Student: The target is a DUF3224 domain-containing protein from Actinomycetota.

Target sequence: MGSGTMTTLEWQETTWDGRPAADVAAPKMTVAADTATVAGEIEGEVADRWLMTYAADGTARFVGLSTVTGTVAGRTGTFVLRHTGRYDAEGLHTDFTVVAGSGTGELAGIGGDGGLAHTGIEGEPTRYTFDPRFT

Starting minibinder: MKLSYEKPLKSEDGKILSLKLVLNYGQDISEGPNYLYVKVEYRDENGEVKPKYYKRNVSGMTEKQAKELYEKVKKEIEKLQ

Predicted starting complex, target first:
């Protein structure tokens, strides 16, 4: 059980028919990509891909995959996270799990679960929790 | 895009100190998702200054719509004493 922060470096989001998401009002379906740095329990970098569905009221639900490159508990390698999440009035929230068999290097066999949240308030960090398991 | 506007207030009981309106829209690498919010700074019963946030996710709007909403809310805040 550990925690940390994530800092998004870039974000791109387009509708399924190829328009910039900022040009289309909900309801809409989008794909998004971002990169980020992570610190704390995980030290490294993340690349993410998301599928988003926005309801007419502007709330969204999404799924995603993250590739993580870095160090967990002194072990260096890569692994993949699978996310389920939402945007709503309380903020951004995901739950995630490590994709079985995705670990490489010293992280071969990594498993675990966690979550990620942001309040939507400018200047506040994106925070995550992660409970890694090693086999 | 980030927009903000802050207005000090003179509430009758002295408890409401200021409002800050913020729009974060589009890509912002450190700020998280698209929100329009009003931060109210107030003095609690212990005399401590605390924030209260009234937030709306605006990712479902176009950038133009979000900007128009920001300006509408800003005009209402400007009318306050």
């Amino acid at each position: 059980m550990g925690s940390g922060t994530m800092t998004t470096l870039e974000w791109q989001e387009t509708t399924w028919d190829g328009r910039p998401a900022a040009d289309v009002a909900a309801p809409k379906m989008t794909v998004a990509a971002d990169t980020a740095t992570v610190a704390g329990e995980i030290e490294g970098e993340v690349a993410d891909r998301w599928l988003m569905t926005y309801a007419a009221d502007g709330t969204a639900r999404f799924v995603g995959l993250s590739t993580v490159t870095g160090t967990v508990a002194g072990r260096t390698g890569t692994f993949v996270l699978r996310h389920t999440g939402r945007y709503d009035a309380e903020g951004l929230h995901t739950d995630f799990t490590v994709v079985a068999g995705s670990g490489t290097g010293e992280l071969a066999g990594i498993g675990g679960d966690g979550g990620l949240a942001h309040t939507g308030i400018e200047g506040e960090p994106t925070r995550y929790t992660f409970d890694p398991r090693f086999t | 895009m980030k927009l903000s506007y802050e207005k000090p207030l003179k509430s009758e009981d002295g408890k409401i100190l200021s409002l800050k309106l913020v729009l974060n829209y589009g890509q912002d690498i450190s700020e998280g998702p698209n929100y329009l919010y009003v931060k109210v700074e107030y003095r609690d019963e212990n005399g401590e200054v605390k924030p209260k946030y009234y937030k709306r996710n605006v990712s479902g709007m176009t950038e133009k719509q979000a900007k128009e909403l920001y300006e509408k809310v800003k005009k209402e805040i400007e009318k306050l004493q």

Tutor: All structures here, and all verdicts on whether binding rises, falls or holds, are computed rather than measured.

Student: What does Y53Q do? The binder's strand residue Tyr53 rests against target Ile121.

Tutor: It is predicted to boost binding and becomes the current lead. Gln53 keeps that contact and hydrogen-bonds to the backbone of target Gly120 and Glu122. Its amide probably suits this exposed loop backbone, though neighboring binder residues give up some bonds.

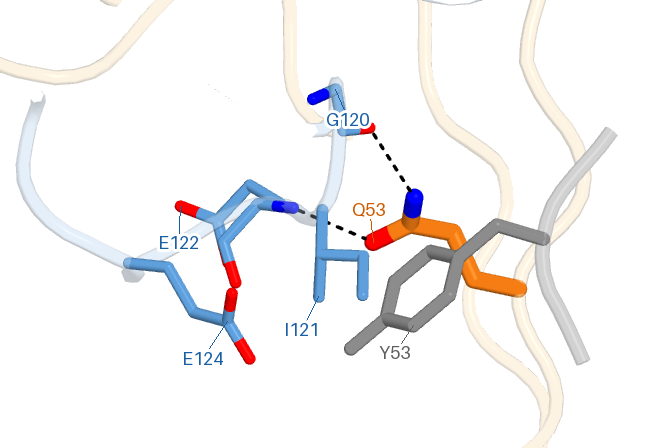
Y53Q near target Gly120, Ile121 and Glu122, with the old side chain gray, the new one orange and target residues blue. In every panel, a dashed line is a polar contact in that particular model; the text counts only contacts that most of the models share.

Student: And K39R? Lys39, on the adjacent binder strand, forms a salt bridge with target Glu122.

Tutor: Computed binding goes down sharply. Arg39 keeps the charge but finds no lasting contact, so lysine's particular shape may matter.

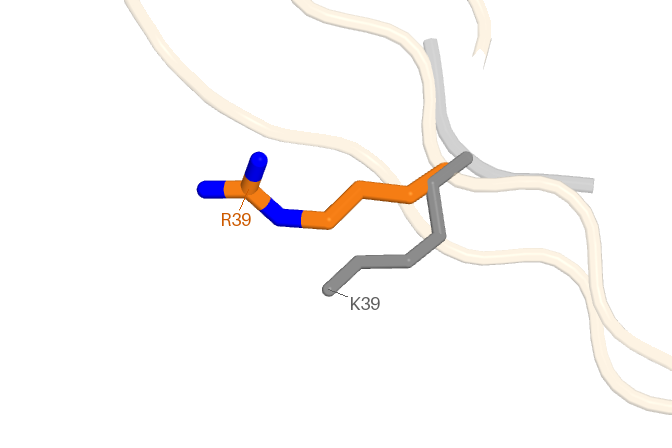
K39R, with the old binder overlaid on the new pose and no target residue close enough to draw.

Student: How about Y25R+P33I? Strand residue Tyr25 touches target Ala22, and loop residue Pro33 meets target Tyr87, Gly91 and His118.

Tutor: That is a large predicted loss. Arg25 only grazes Ala22, and Ile33 trades proline's packing for a backbone hydrogen bond to Tyr87. Either mutation could be responsible.

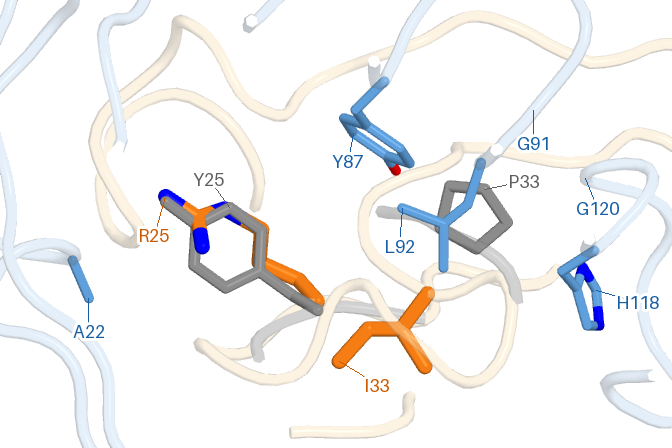
Y25R+P33I with target Ala22, Tyr87, Gly91 and His118.

Student: What about P33I+Q53R, changing that proline and the glutamine bonded to target Gly120 and Glu122?

Tutor: This mutant badly underperforms in silico. Ile33 hardly reaches target Tyr87, while Arg53 still touches target Ile121 but lacks the hydrogen bonds. Isoleucine may fit this loop poorly, although P33I is never isolated.

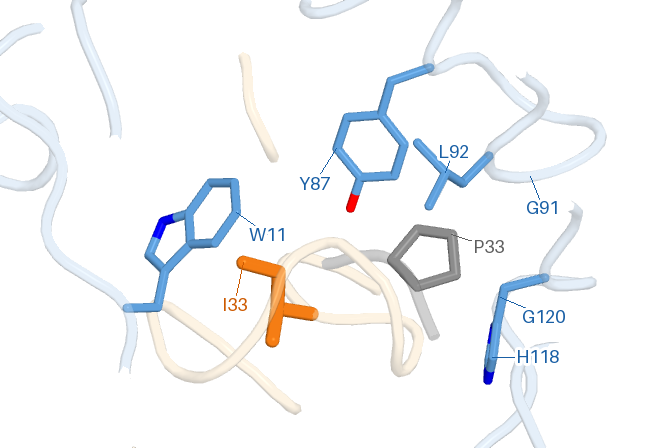
P33I near target Tyr87, Gly91 and His118.

Student: Take K55Y+T62Y. Strand residue Lys55 contacts target Gly120, and loop residue Thr62 lies along target Asp23, Val24 and Ala25.

Tutor: The pair is predicted to weaken binding greatly, and no reliable complex emerges. Aromatic rings might crowd either site.

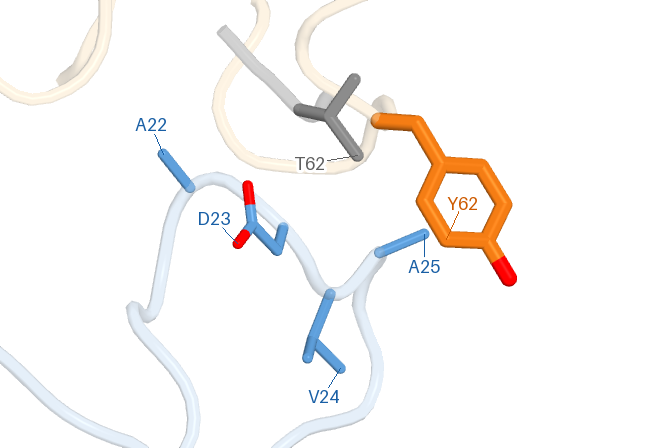
T62Y beside target Ala22 through Ala25.

Student: What happens with E31K+K39Y? Loop residue Glu31 brushes target His118, and Lys39 pairs with target Glu122.

Tutor: Computed binding goes down. The backbone of Lys31 bonds to His118, and Tyr39 touches Glu122 and bonds to its backbone. Losing the salt bridge could explain the drop, as with Arg39, but two things change here.

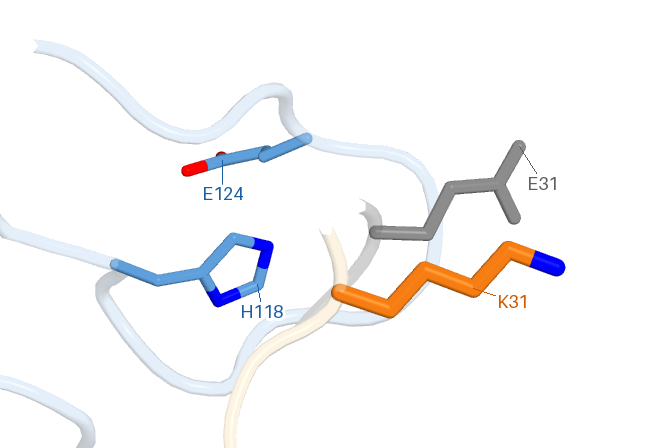
E31K near target His118 and Glu124.

Student: And N57A? The binder's strand residue Asn57 just skims target Asp57, Gly58 and Thr59.

Tutor: Predicted binding is essentially unchanged, so the current lead stays. Ala57 settles against target Tyr87 and Asp88, perhaps offset by contacts lost at binder Ile29 and Ser30.

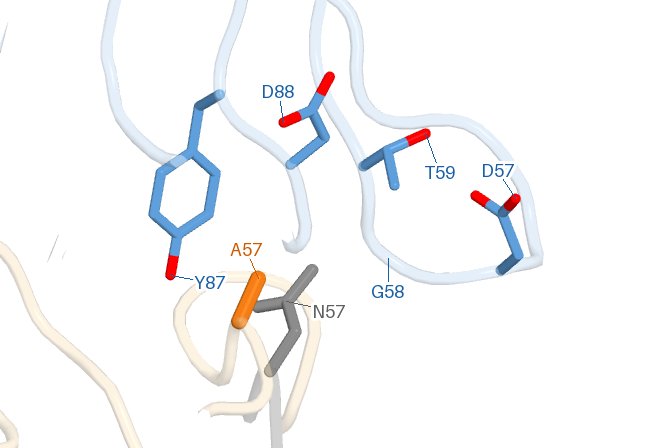
N57A among target Asp57, Gly58, Thr59, Tyr87 and Asp88.

Student: What of I29P+Y35F+N57A? Besides that asparagine, it changes loop residue Ile29, which touches target Trp11 and bonds through its backbone to target Thr126, and strand residue Tyr35, which bonds to the backbone of target Asp88, Ala89 and Gly91.

Tutor: It outperforms in silico, and all three mutations enter the current lead. The pose shifts: Pro29 lies along the target strand from Thr8 to Trp11, Phe35 nestles against target Tyr87, Ala89, Gly91 and Gly120, and Ala57 again meets Tyr87 and Asp88. Nonpolar packing seems to outweigh the lost hydrogen bonds, though no single mutation can be credited.

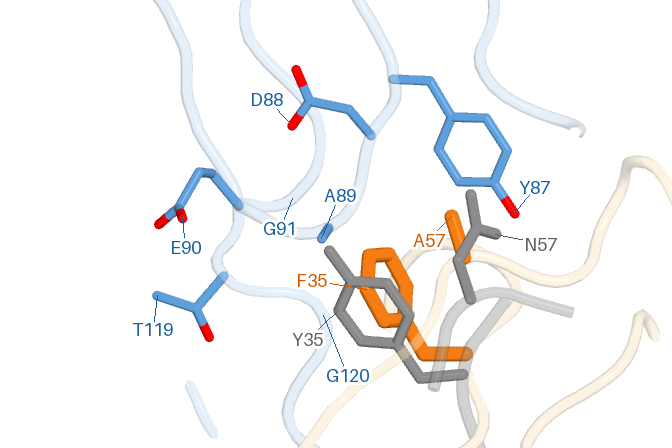
Y35F and N57A near target Tyr87 through Gly91 and Gly120.

Student: How does V22I+N34I+V58F fare? Strand residue Val22 grazes target Glu122, while loop residues Asn34 and Val58 make backbone bonds to target Tyr87.

Tutor: It is predicted to diminish binding severely, with no dependable placement of the binder. Bulkier nonpolar groups may distort the loops holding Tyr87.

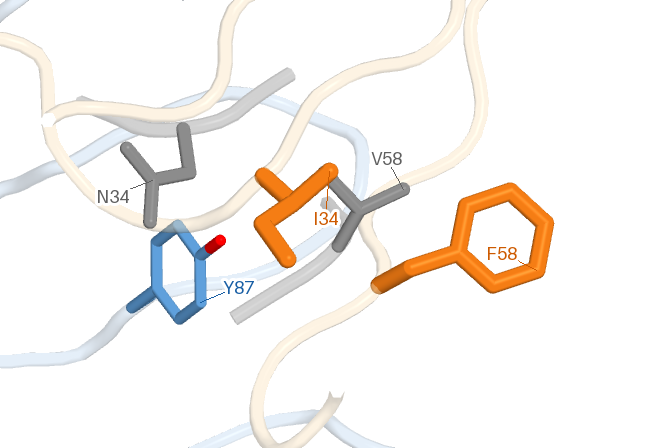
N34I and V58F near target Tyr87, overlaid on the earlier pose.

Student: And P29N+S59E? Pro29 covers target Thr8 through Trp11. Loop residue Ser59 bonds to target Lys28 and Tyr87 and leans on target Tyr54.

Tutor: Computed binding plunges, and the pose is uncertain. Asparagine may forfeit proline's packing, or glutamate may be too long and charged to sit by the tyrosines.

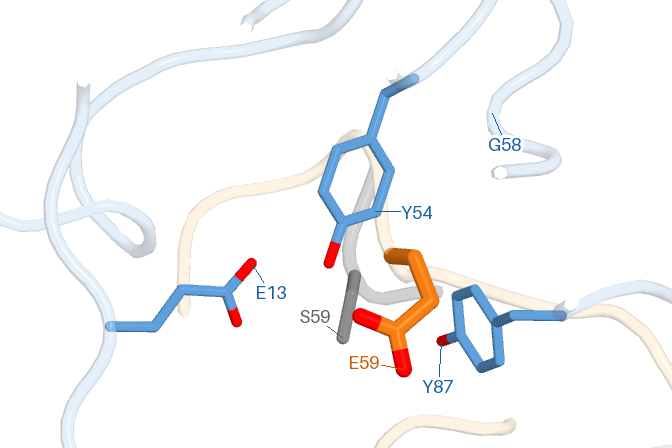
S59E near target Tyr54 and Tyr87, overlaid on the earlier pose.

Student: What about K55S alone? In the current lead, Lys55 bonds to the backbone of target Glu90 and Thr119 and lies against Glu90 and Ile121.

Tutor: The predicted loss is large. Ser55 makes only glancing contact with target Ala89 and Gly120. Lysine probably bridges the two target loops, offering its amine to backbone carbonyls that serine cannot reach.

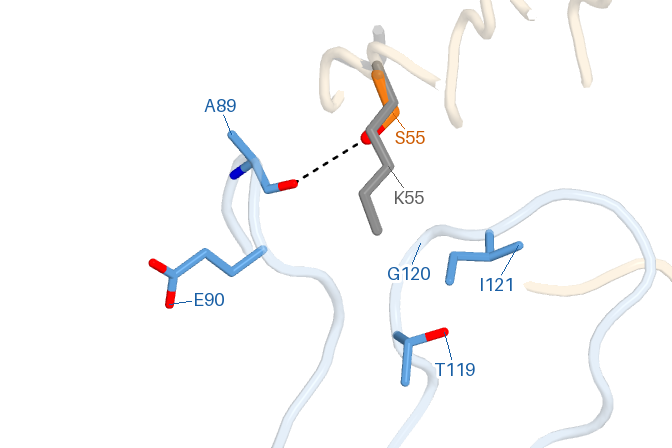
K55S near target Ala89, Glu90 and Thr119 through Ile121.

Student: Consider S30Y+Y37V+A57R. Loop residue Ser30 pairs backbones with target Thr8, strand residue Tyr37 contacts target Ile121 and Glu122, and Ala57 touches target Tyr87 and Asp88.

Tutor: It underperforms in silico by a wide margin. In a shifted pose, Tyr30 reaches target residues including Met6, Thr8, Asp48 and Thr126, Arg57 bonds to target Asp57's backbone, and Val37 scarcely meets the target. The new contacts may not repay the loss of the ring at 37.

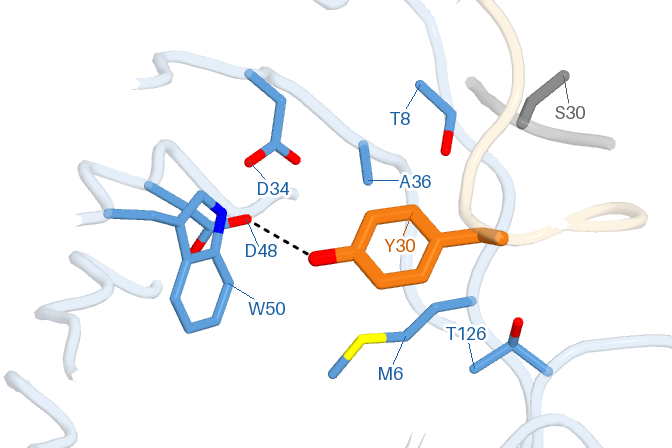
S30Y near target Met6, Thr8, Asp48 and Thr126, with the old binder overlaid on the new pose.

Student: What does E31S+P33L do? Glu31 now sits near the like-charged target Glu122, and Pro33 touches target His118 and Gly120.

Tutor: Computed binding holds about steady, and neither mutation is kept. Ser31 meets His118, and Leu33 reaches a hydrophobic patch of target Trp11, Met52, Tyr87 and Leu92. Contacts lost at binder Pro29, Phe35 and Tyr37 may cancel any benefit.

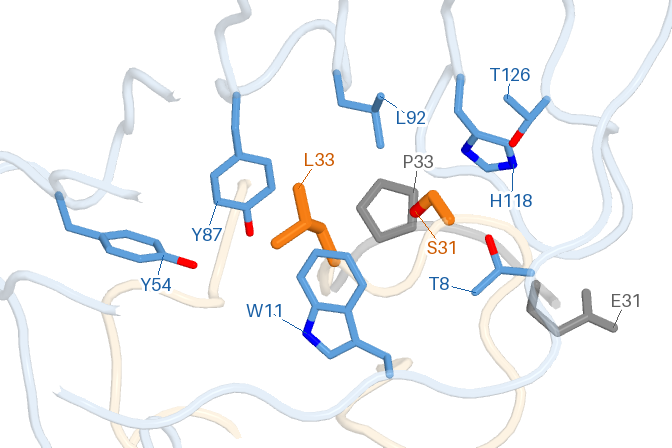
E31S+P33L with target Trp11, Tyr87, Leu92 and His118.

Student: And K55Y+V58F? Lys55 links target Glu90 and Thr119, and Val58's backbone bonds to target Tyr87.

Tutor: A steep predicted loss follows, without a trustworthy pose. That fits a need for lysine at 55, though Phe58 may contribute too.

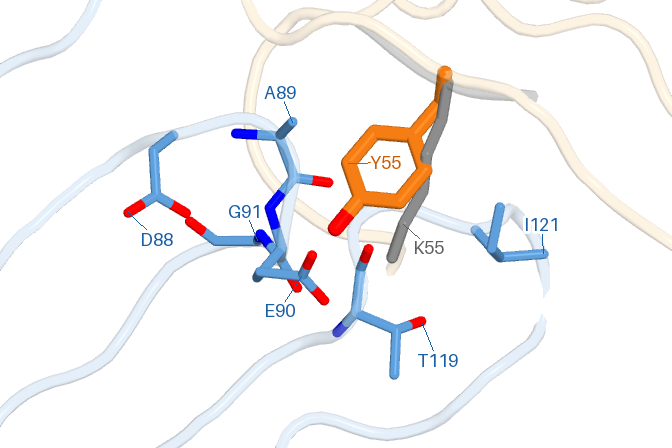
K55Y near target Glu90, Thr119 and Ile121, overlaid on the earlier pose.

Student: How about Q53Y+K67E? Gln53 now just touches target Ile121, and helix residue Lys67 has no consistent target contact.

Tutor: This mutant is predicted to strengthen binding and becomes the current lead. The restored Tyr53 also touches Ile121, and Glu67 stays off the interface, so contacts don't explain the gain. Glutamine's earlier hydrogen bonds are already gone, suggesting its advantage depends on the pose.

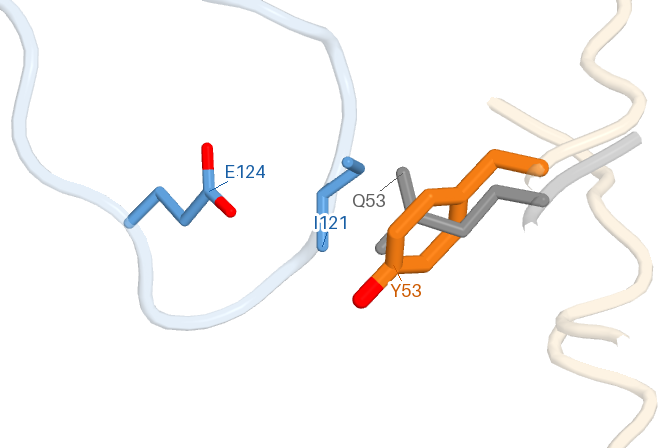
Q53Y near target Ile121 and Glu124.

Student: What about E63D? Helix residue Glu63 makes a backbone-to-backbone bond with target Ala22.

Tutor: It is predicted to diminish binding. Asp63 keeps the bond and lies against Ala22, but binder Tyr25 loses Ala22 and Ser30 loses target Thr8. Aspartate may subtly reseat the binder.

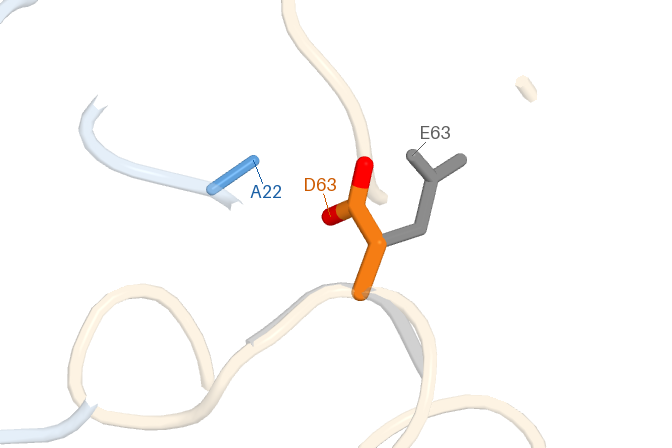
E63D beside target Ala22.

Student: And Y37Q+K55A+S59E? Tyr37 holds target Ile121 and Glu122, Lys55 bonds to target Glu90 and Thr119, and Ser59 engages target Lys28, Tyr54 and Tyr87.

Tutor: Computed binding goes far down, and no credible pose remains. Removing lysine's reach could suffice, but the other mutations also alter well-connected positions.

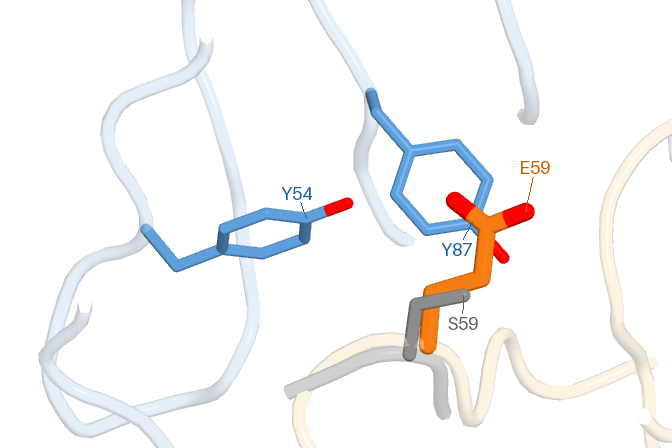
S59E near target Tyr54 and Tyr87.

Student: Which design is best overall?

Tutor: The current lead, which differs from the start by I29P+Y35F+N57A+K67E. It far outperforms the start in silico, with a confidently predicted interface.

Final sequence: MKLSYEKPLKSEDGKILSLKLVLNYGQDPSEGPNFLYVKVEYRDENGEVKPKYYKRAVSGMTEKQAEELYEKVKKEIEKLQ

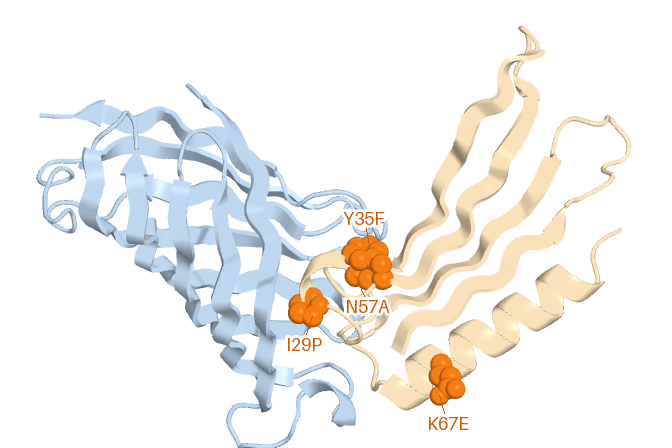
The final complex, with the target pale blue, the binder pale orange and side chains differing from the start as orange spheres.

Student: What does this target want from a binder?

Tutor: The predictions favor a lysine at binder position 55, bridging the backbone of target Glu90 and Thr119. Around target Tyr87 they favor Phe35, a small Ala57 and Ser59, and backbone bonds from Asn34 and Val58. Pro29 suits the target's Trp11 strand, Tyr37 covers target Ile121, and Tyr25, Thr62 and Glu63 hold target Ala22 through Ala25. Much of this rests on combined mutations.

Position 53 accepts glutamine or tyrosine depending on context, and 33 accepts proline or, alongside Ser31, leucine. The predictions argue against replacing Lys55 or Lys39 and against shortening Glu63. More tentatively, they disfavor isoleucine at 33, losing the ring at 37, and aromatic bulk at 58 or glutamate at 59.